# Side-chain replacements in a nanobody directed at a DUF2190 family protein

The surface covered by the binder was a patch of loops and short strand segments on a DUF2190 family protein. Acidic and other polar side chains lay there among leucines, a valine and a proline. The binder was a nanobody (VHH), with three variable loops, CDR1 to CDR3. Nothing described here was made or assayed, and all structures and binding effects were computed.

Target sequence: MPERRITVAKNYVEDGKTIEIVATTSLKSGDLVQVGDMFAVAVTDIAAGSAGTGIAEGVFSIPKLTTEDIAVGKKVYLKDNVVQTDATGSLPYVGVVWAPAANGDETVPVKING

Starting nanobody sequence: QVQLVESGGGLVQVGGSLRLSCVVSGSGDTSGILGWYRQAPGKRREMVADIIVDGRTNYAGSVKGRFTISRDNAKKTSYLQMNNVKPEDTGVYYCRLLALSDYWGQGTQVTVSS

Predicted complex (target, then binder):
């Protein structure tokens, strides 16, 4: 079999789909974790003080303000451990809404870092 | 670790009142959506009420006007005031904290007798 070369830019490092996260408190698989100015979703349960893998792309079901209707394509921001559309107060940007969620819904599909 | 402990359940006469309490304990940021859910025998667990950090609320139609959810953020406690209870309100009542992770209490029994 001939050697297969992958042609990428000379400064290529990796696809950027996952990132190492260090749990400051214990994390469950599926938990949203802030990593600087971006977010990741824990792949597995991670004990406090340990490192694990976070997924840095994709669409995830994220807790939202239950009192808010949110349309597809809206940007959402983290406040009080749930997402909302109001960015007031320099809140962390989480991503864009991938499907609508109604008042009364507990979660909304979000394309993280999108 | 976050833990939720319910109290205040018991026997109550039809038309009477009962107040449930839920204390959230643990390290770190325990903000999020506090809620009360219930499960009657043979039925699925259903939402009763929830309340976001700023005090805005949602209620199931079956309890609106009779039940009031509140929260004391300093004490990390949510309350469910149940007034004018009906036999249909009988069940196990669970406290929930929906945040970056999803936490549930062990439940407290409420029994409405005639």
């Amino acid at each position: 079999m001939p050697e297969r070369r992958i042609t990428v830019a000379k400064n290529y490092v990796e696809d950027g789909k996952t990132i190492e996260i260090v749990a400051t408190t214990s994390l469950k698989s599926g938990d949203l974790v802030q990593v600087g100015d971006m977010f990741a979703v824990a792949v597995t349960d991670i004990a406090a003080g340990s490192a694990g893998t976070g997924i840095a792309e994709g669409v995830f079901s994220i807790p939202k303000l239950t009192t808010e209707d949110i349309a597809v394509g809206k940007k959402v921001y983290l406040k009080d451990n749930v997402v909302q559309t109001d960015a007031t107060g320099s809140l962390p940007y989480v991503g864009v809404v991938w499907a609508p969620a109604a008042n009364g819904d507990e979660t909304v599909p979000v394309k993280i870092n999108g | 670790q976050v833990q939720l402990v319910e109290s205040g359940g018991g026997l109550v006469q039809v038309g009477g009142s009962l107040r449930l309490s839920c204390v959230v304990s643990g390290s770190g940021d325990t903000s999020g959506i506090l809620g009360w859910y219930r499960q009657a025998p043979g039925k699925r667990r259903e939402m009763v009420a929830d309340i976001i950090v700023d005090g805005r609320t949602n209620y199931a139609g079956s309890v609106k006007g009779r039940f009031t959810i509140s929260r004391d953020n300093a004490k990390k406690t949510s309350y469910l005031q149940m007034n004018n209870v009906k036999p249909e309100d009988t069940g196990v009542y669970y406290c929930r904290l929906l945040a970056l992770s999803d936490y549930w209490g062990q439940g407290t029994q409420v029994t409405v007798s005639s």

Residues were numbered sequentially along each chain, without an antibody numbering scheme. In the starting model, CDR1 lay against target Asp80, Asn81 and Val82, and CDR2 mainly against target Leu65 to Thr67. CDR3 reached from target Lys28 and Leu32 to target Asn81 and Glu106. Each step made two replacements in the nanobody and compared the variant with the parent sequence, meaning the best design up to that point.

## Step 1

With Arg96 to Leu and Leu100 to Gly, the binder was predicted to bind the target far less readily. No reliable complex emerged, and the parent was kept. In the parent's CDR3, Arg96 formed a salt bridge with target Glu106. Leu100 packed against target Leu32, Leu78 and Asn81, with a backbone hydrogen bond to the last. Losing either the charge pair or the nonpolar side chain could have explained the result.

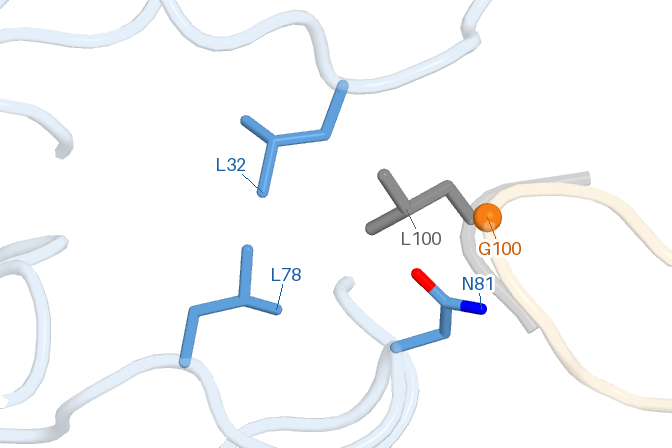
Leu100 to Gly, overlaid on the parent pose near target Leu32, Leu78 and Asn81, with the old side chain gray, the new one orange and target residues blue. These views use one predicted model apiece and draw its polar contacts as dashes; the description keeps to bonds found in a majority of the models.

## Step 2

Predicted affinity after Ala99 to Ser and Asp102 to Ile stood above that of the parent sequence. In CDR3, Ser99 hydrogen-bonded to target Asn81, where alanine had only packed. Asp102 had made a backbone hydrogen bond to target Lys28, whereas Ile102 grazed target Glu106 and Thr107. Removing a negative charge near that glutamate may have helped, although binder Asp50 lost its packing on target Thr66 and binder Asn58 lost two hydrogen bonds. Both replacements were carried forward.

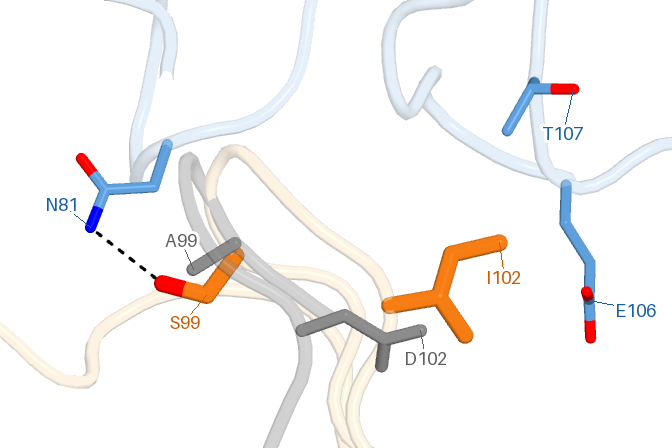
Ala99 to Ser and Asp102 to Ile, with target Asn81, Glu106 and Thr107.

## Step 3

In the variant with Asp29 to Gly and Leu98 to Ile, modeled recognition of the target was much poorer than in the parent. Its placement was uncertain, and it was discarded. Asp29 of CDR1 had hydrogen-bonded to target Asn81 through both side chain and backbone, and Leu98 of CDR3 had packed on target Glu106. Glycine lacks the carboxylate, while isoleucine branches closer to the backbone and may have fitted poorly.

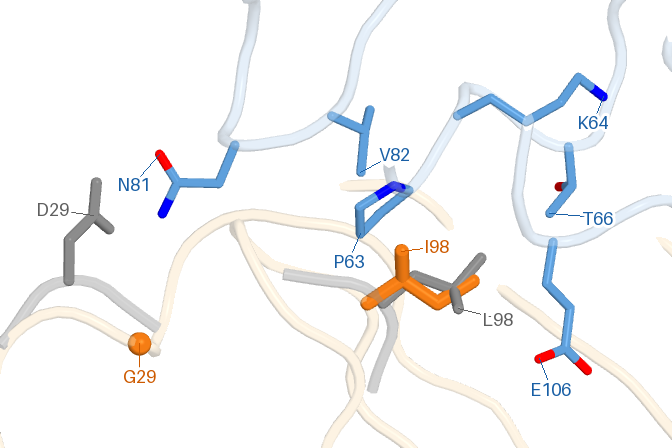
Asp29 to Gly and Leu98 to Ile, with target Pro63, Asn81, Val82 and Glu106.

## Step 4

The variant carrying Ser31 to Gln and Leu98 to Phe lost much of its predicted affinity. It had no dependable binding mode and was set aside. Ser31 of CDR1 had rested on target Asp80, and Leu98 on target Glu106. Both new side chains were larger, so crowding at either site was plausible.

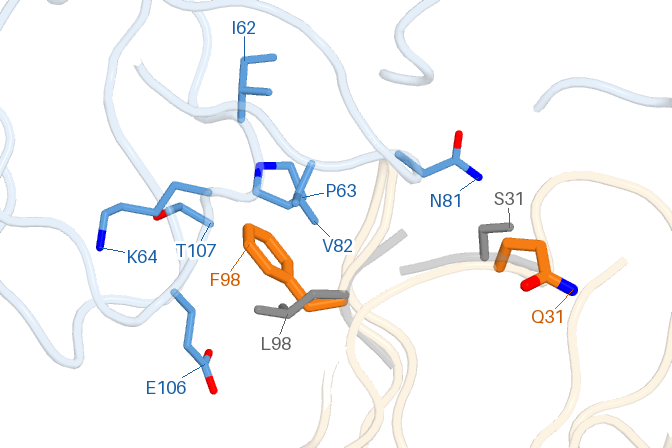
Ser31 to Gln and Leu98 to Phe, overlaid on the parent pose near target Pro63, Asn81 and Glu106.

## Step 5

Ser31 to Gly and Ile52 to Thr were modeled next, and they appeared to enhance binding. Packing of Ser31 on target Asp80 gave way to a faint contact with target Asp80 and Asn81. In CDR2, Thr52 only brushed target Leu65, against which isoleucine had packed. Binder Asn58 gained packing on target Thr67. Since both altered sites touched the target less, the contacts did not readily explain the gain. This variant became the parent sequence.

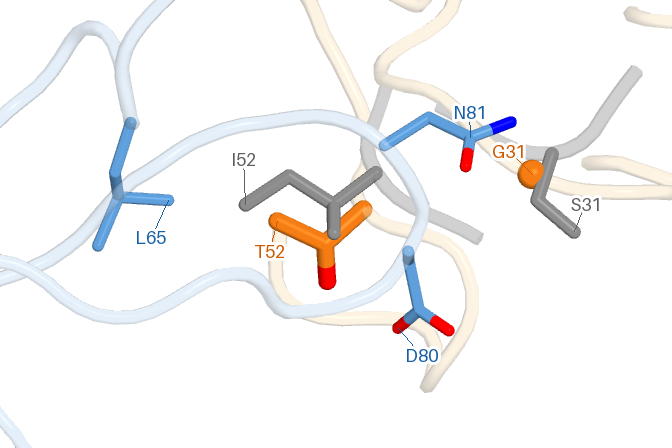
Ser31 to Gly and Ile52 to Thr, with target Leu65, Asp80 and Asn81.

## Step 6

Given Ile33 to Trp and Ser101 to Val, the binder was expected to bind far less readily. It could not be positioned with confidence, and the parent remained. Ile33 of CDR1 had packed on target Leu65 and Val82, whereas Ser101 of CDR3 had scarcely reached target Pro63. An indole ring may have been too large for that aliphatic contact, but a contribution from valine could not be excluded.

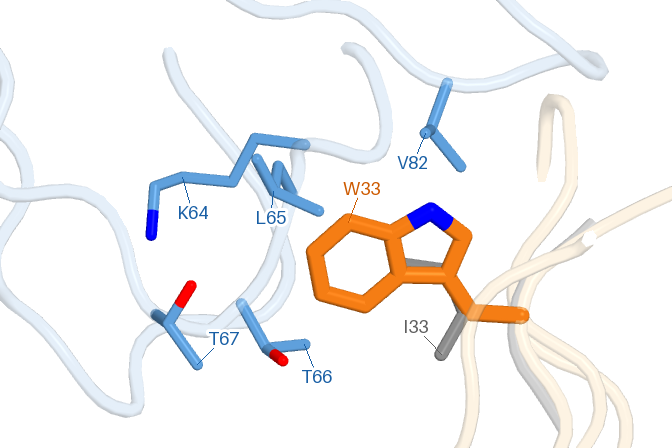
Ile33 to Trp, overlaid on the parent pose near target Leu65, Thr66 and Val82.

## Step 7

Computed affinity after Ser99 to Arg and Leu100 to Gln fell far below that of the parent. Arg99 kept the hydrogen bond to target Asn81 and added packing. Gln100 touched target Asp31 and bonded to the target Leu32 backbone, but lost leucine's packing on target Leu32, Leu78 and Asn81 and its backbone bond to the last. A polar amide probably suited this nonpolar spot poorly. New contacts from binder Arg56 to target Leu65 and Gln84 did not compensate, and the variant was dropped.

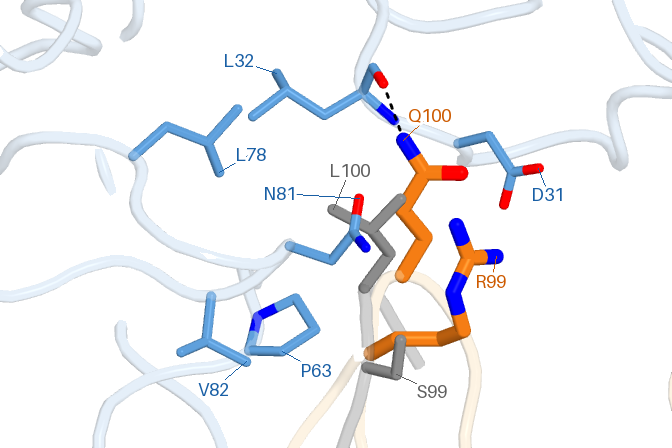
Ser99 to Arg and Leu100 to Gln, with target Asp31, Leu32, Leu78 and Asn81.

## Step 8

With Gly32 to Thr and Asp50 to Leu, predicted recognition was much poorer than in the parent, which was retained. No convincing complex was obtained. Gly32 of CDR1 had shared a main-chain hydrogen bond with target Asp80, an approach that an added side chain might obstruct. Asp50 of CDR2 had hydrogen-bonded to target Thr66, which a leucine side chain cannot do.

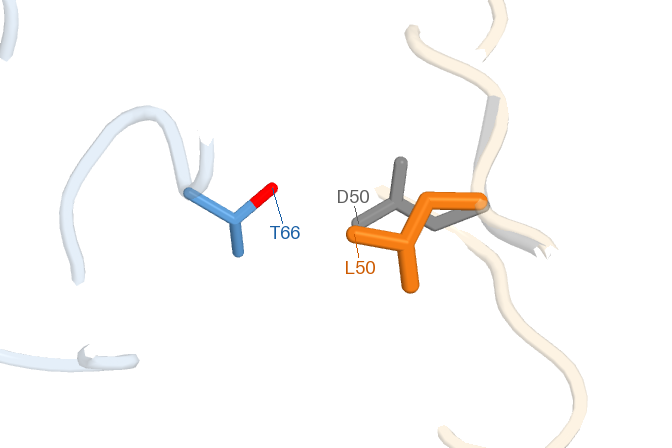
Asp50 to Leu, overlaid on the parent pose near target Thr66.

## Step 9

The variant with Gly32 to Arg and Ile102 to Leu suffered a large loss of computed affinity. Its pose was unresolved, and it was not kept. Ile102 had packed on target Thr107, and leucine preserved its size and nonpolar character. Suspicion therefore fell more on arginine, which may have disturbed the backbone pairing with target Asp80 despite its complementary charge.

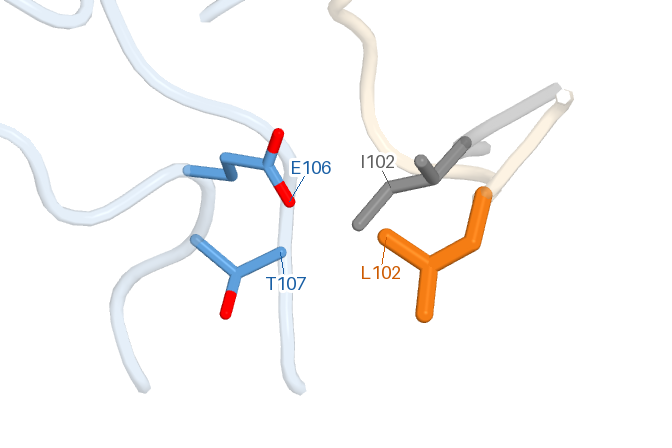
Ile102 to Leu, overlaid on the parent pose near target Glu106 and Thr107.

## Step 10

Modeling of Val53 to Arg with Leu98 to Tyr indicated severely impaired binding. No trustworthy pose was found, so the parent stood. Val53 of CDR2 had packed on target Asp80, and Leu98 on target Glu106. Arginine might in principle have paired with the aspartate, but both new side chains demanded more room. The tyrosine result resembled that with phenylalanine in step 4.

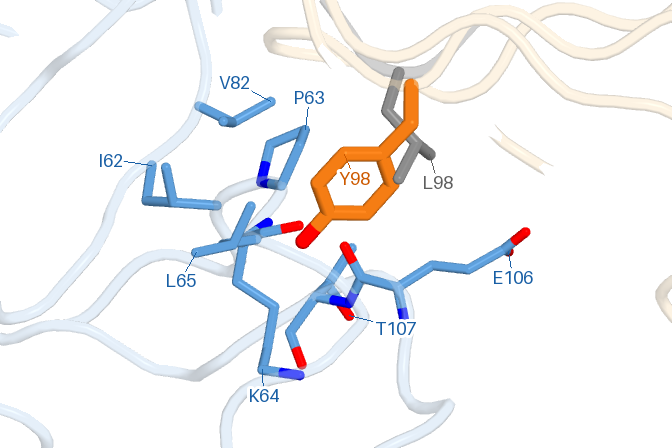
Leu98 to Tyr, overlaid on the parent pose near target Pro63, Val82 and Glu106.

## Step 11

Bearing Gly32 to His and Leu98 to Ile, the binder was predicted to engage the target far less readily. The complex was ill defined, and the parent was unchanged. The main-chain bond to target Asp80 and the packing on target Glu106 were again at stake. Threonine, arginine and histidine at binder position 32 had all accompanied large losses, suggesting a need for glycine, although none was tested alone.

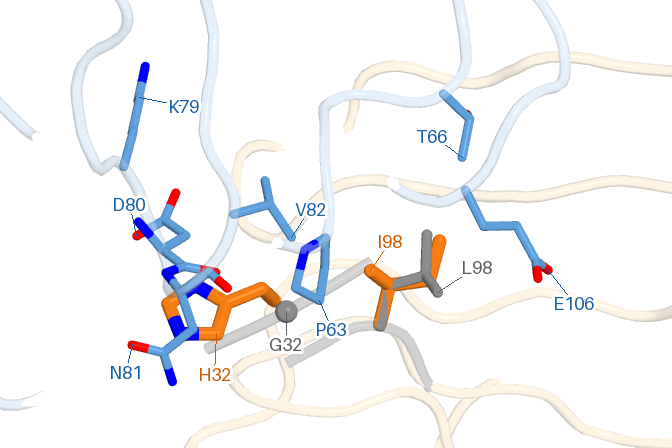
Gly32 to His and Leu98 to Ile, with target Pro63, Asp80, Asn81 and Glu106.

## Step 12

Predicted affinity after Gly31 to Ala and Ser99 to Ala was about level with that of the parent, which was kept. Ala31 improved on glycine's faint contact, packing on target Asp80 and making a backbone hydrogen bond to target Asn81. Ala99 lost serine's bond to that asparagine. Binder Leu98 gained packing on target Pro63, while binder Ile102 lost its packing on target Thr107. These changes may have been minor or may have canceled.

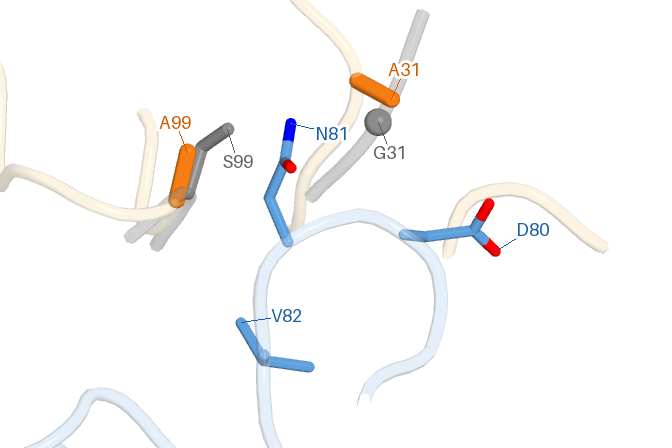
Gly31 to Ala and Ser99 to Ala, with target Asp80, Asn81 and Val82.

## Step 13

In the variant with Asp54 to Met and Ile102 to Val, computed recognition was far weaker than in the parent. It lacked a credible pose and was rejected. Asp54 of CDR2 had made no consistent target contact, and valine merely shortened the side chain resting on target Thr107. The contacts offered little explanation for so large a loss.

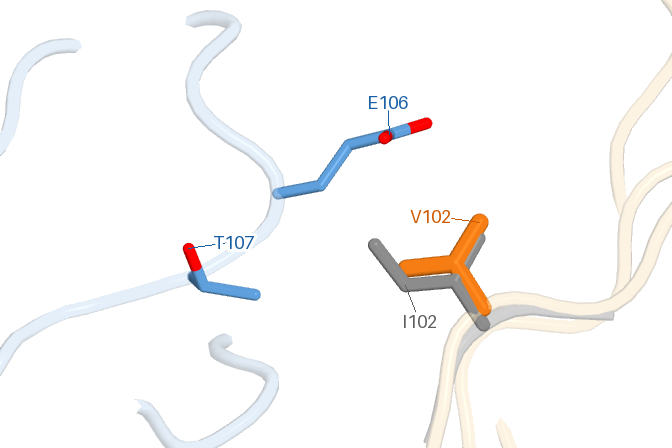
Ile102 to Val, overlaid on the parent pose near target Glu106 and Thr107.

## Step 14

The variant combining Gly31 to Lys and Leu98 to Asn lost predicted affinity. Lys31 packed on target Asp80 and Asn81 and made a backbone bond to the latter. Asn98 exchanged leucine's packing on target Glu106 for packing on target Pro63 and hydrogen bonds to the backbone of target Lys64 and Glu106. The added contacts may not have repaid the cost of stripping water from polar groups. The parent was retained.

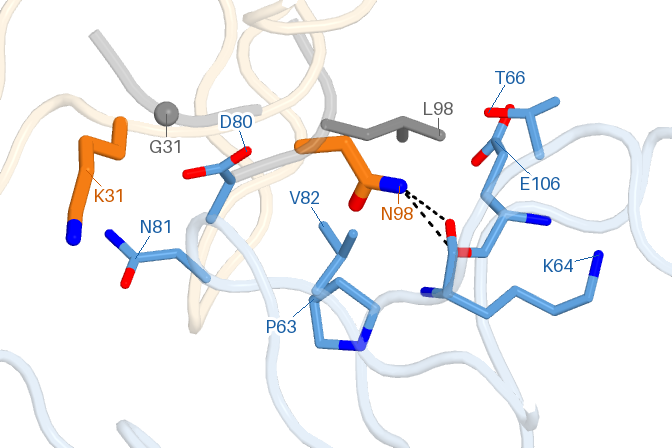
Gly31 to Lys and Leu98 to Asn, with target Pro63, Lys64, Asp80, Asn81 and Glu106.

## Step 15

When Arg56 to Ser and Ser99 to Ala were modeled, binding appeared essentially unaffected, and the parent stayed in place. Arg56 of CDR2 had only skimmed target Leu65, and serine made no lasting contact. Ala99 packed on target Asn81 instead of hydrogen-bonding to it, and binder Asp54 came near the like-charged target Asp80. Together with step 12, this suggested that the Ser99 hydroxyl was dispensable.

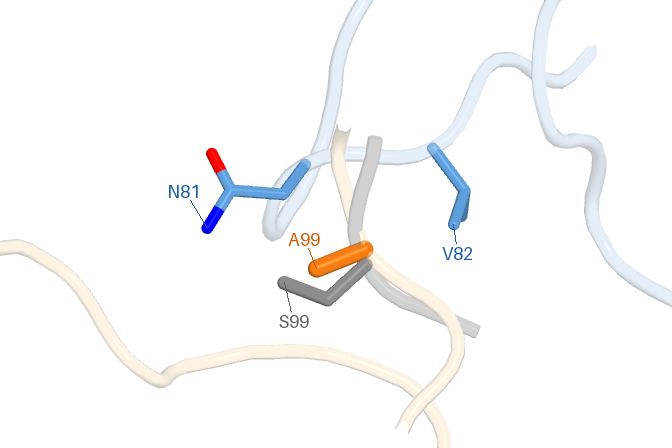
Ser99 to Ala, with target Asn81 and Val82.

## Step 16

With Asn58 to Thr and Ser101 to Gly, the binder was predicted to bind more readily. In CDR2, Thr58 barely met target Thr67, on which asparagine had packed. Gly101, like serine, grazed target Pro63, and it also brushed target Asp31. Elsewhere, binder Leu100 gained a main-chain bond with target Leu32, binder Tyr103 packed on target Lys28, and the binder Gln1 backbone bonded to target Ser26. Glycine may have let CDR3 settle closer, though its effect was not isolated. Both replacements were kept.

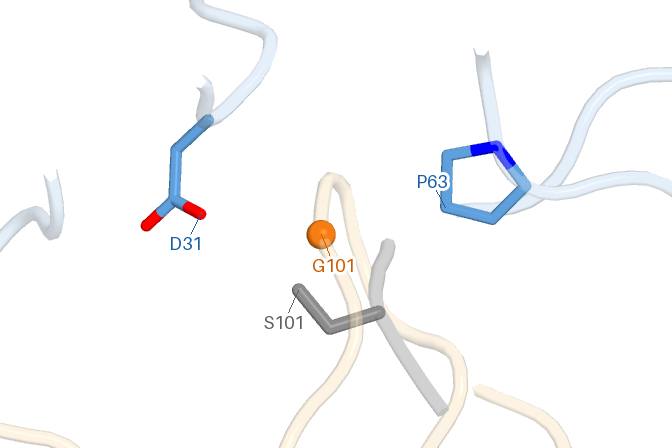
Ser101 to Gly, with target Asp31 and Pro63.

## Final design and the preferences of the target

The best design came from step 16. It carried Ser31 to Gly, Ile52 to Thr, Asn58 to Thr, Ala99 to Ser, Ser101 to Gly and Asp102 to Ile. Its interface was modeled with confidence, and its predicted binding was far better than that of the starting nanobody.

Final nanobody sequence: QVQLVESGGGLVQVGGSLRLSCVVSGSGDTGGILGWYRQAPGKRREMVADITVDGRTTYAGSVKGRFTISRDNAKKTSYLQMNNVKPEDTGVYYCRLLSLGIYWGQGTQVTVSS

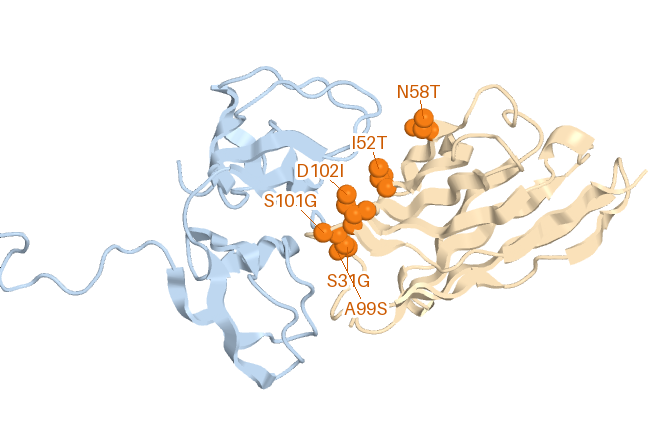
The final complex, with the target pale blue, the binder pale orange and side chains that differ from the start as orange spheres.

Because replacements came in pairs, preferences at single positions remained inferences. The predictions favored aliphatic side chains at the main packing sites: binder Leu100 on target Leu32 and Leu78, Ile33 on target Leu65 and Val82, Val53 on target Asp80, and Leu98 on target Glu106. They also favored keeping the polar links from binder Arg96 to target Glu106, Asp29 to target Asn81 and Asp50 to target Thr66. Main-chain bonds joined binder Gly32 to target Asp80, and binder Leu100 to target Leu32 and Asn81.

Around this core, the predictions favored small residues in the binder: glycine or alanine at 31, serine or alanine at 99, glycine at 101, and threonine at 52 and 58, alongside isoleucine at 102. They argued against any side chain at binder position 32, aromatic rings at 33 or 98, and exchanging Leu98 or Leu100 for a polar residue, even one that formed new hydrogen bonds.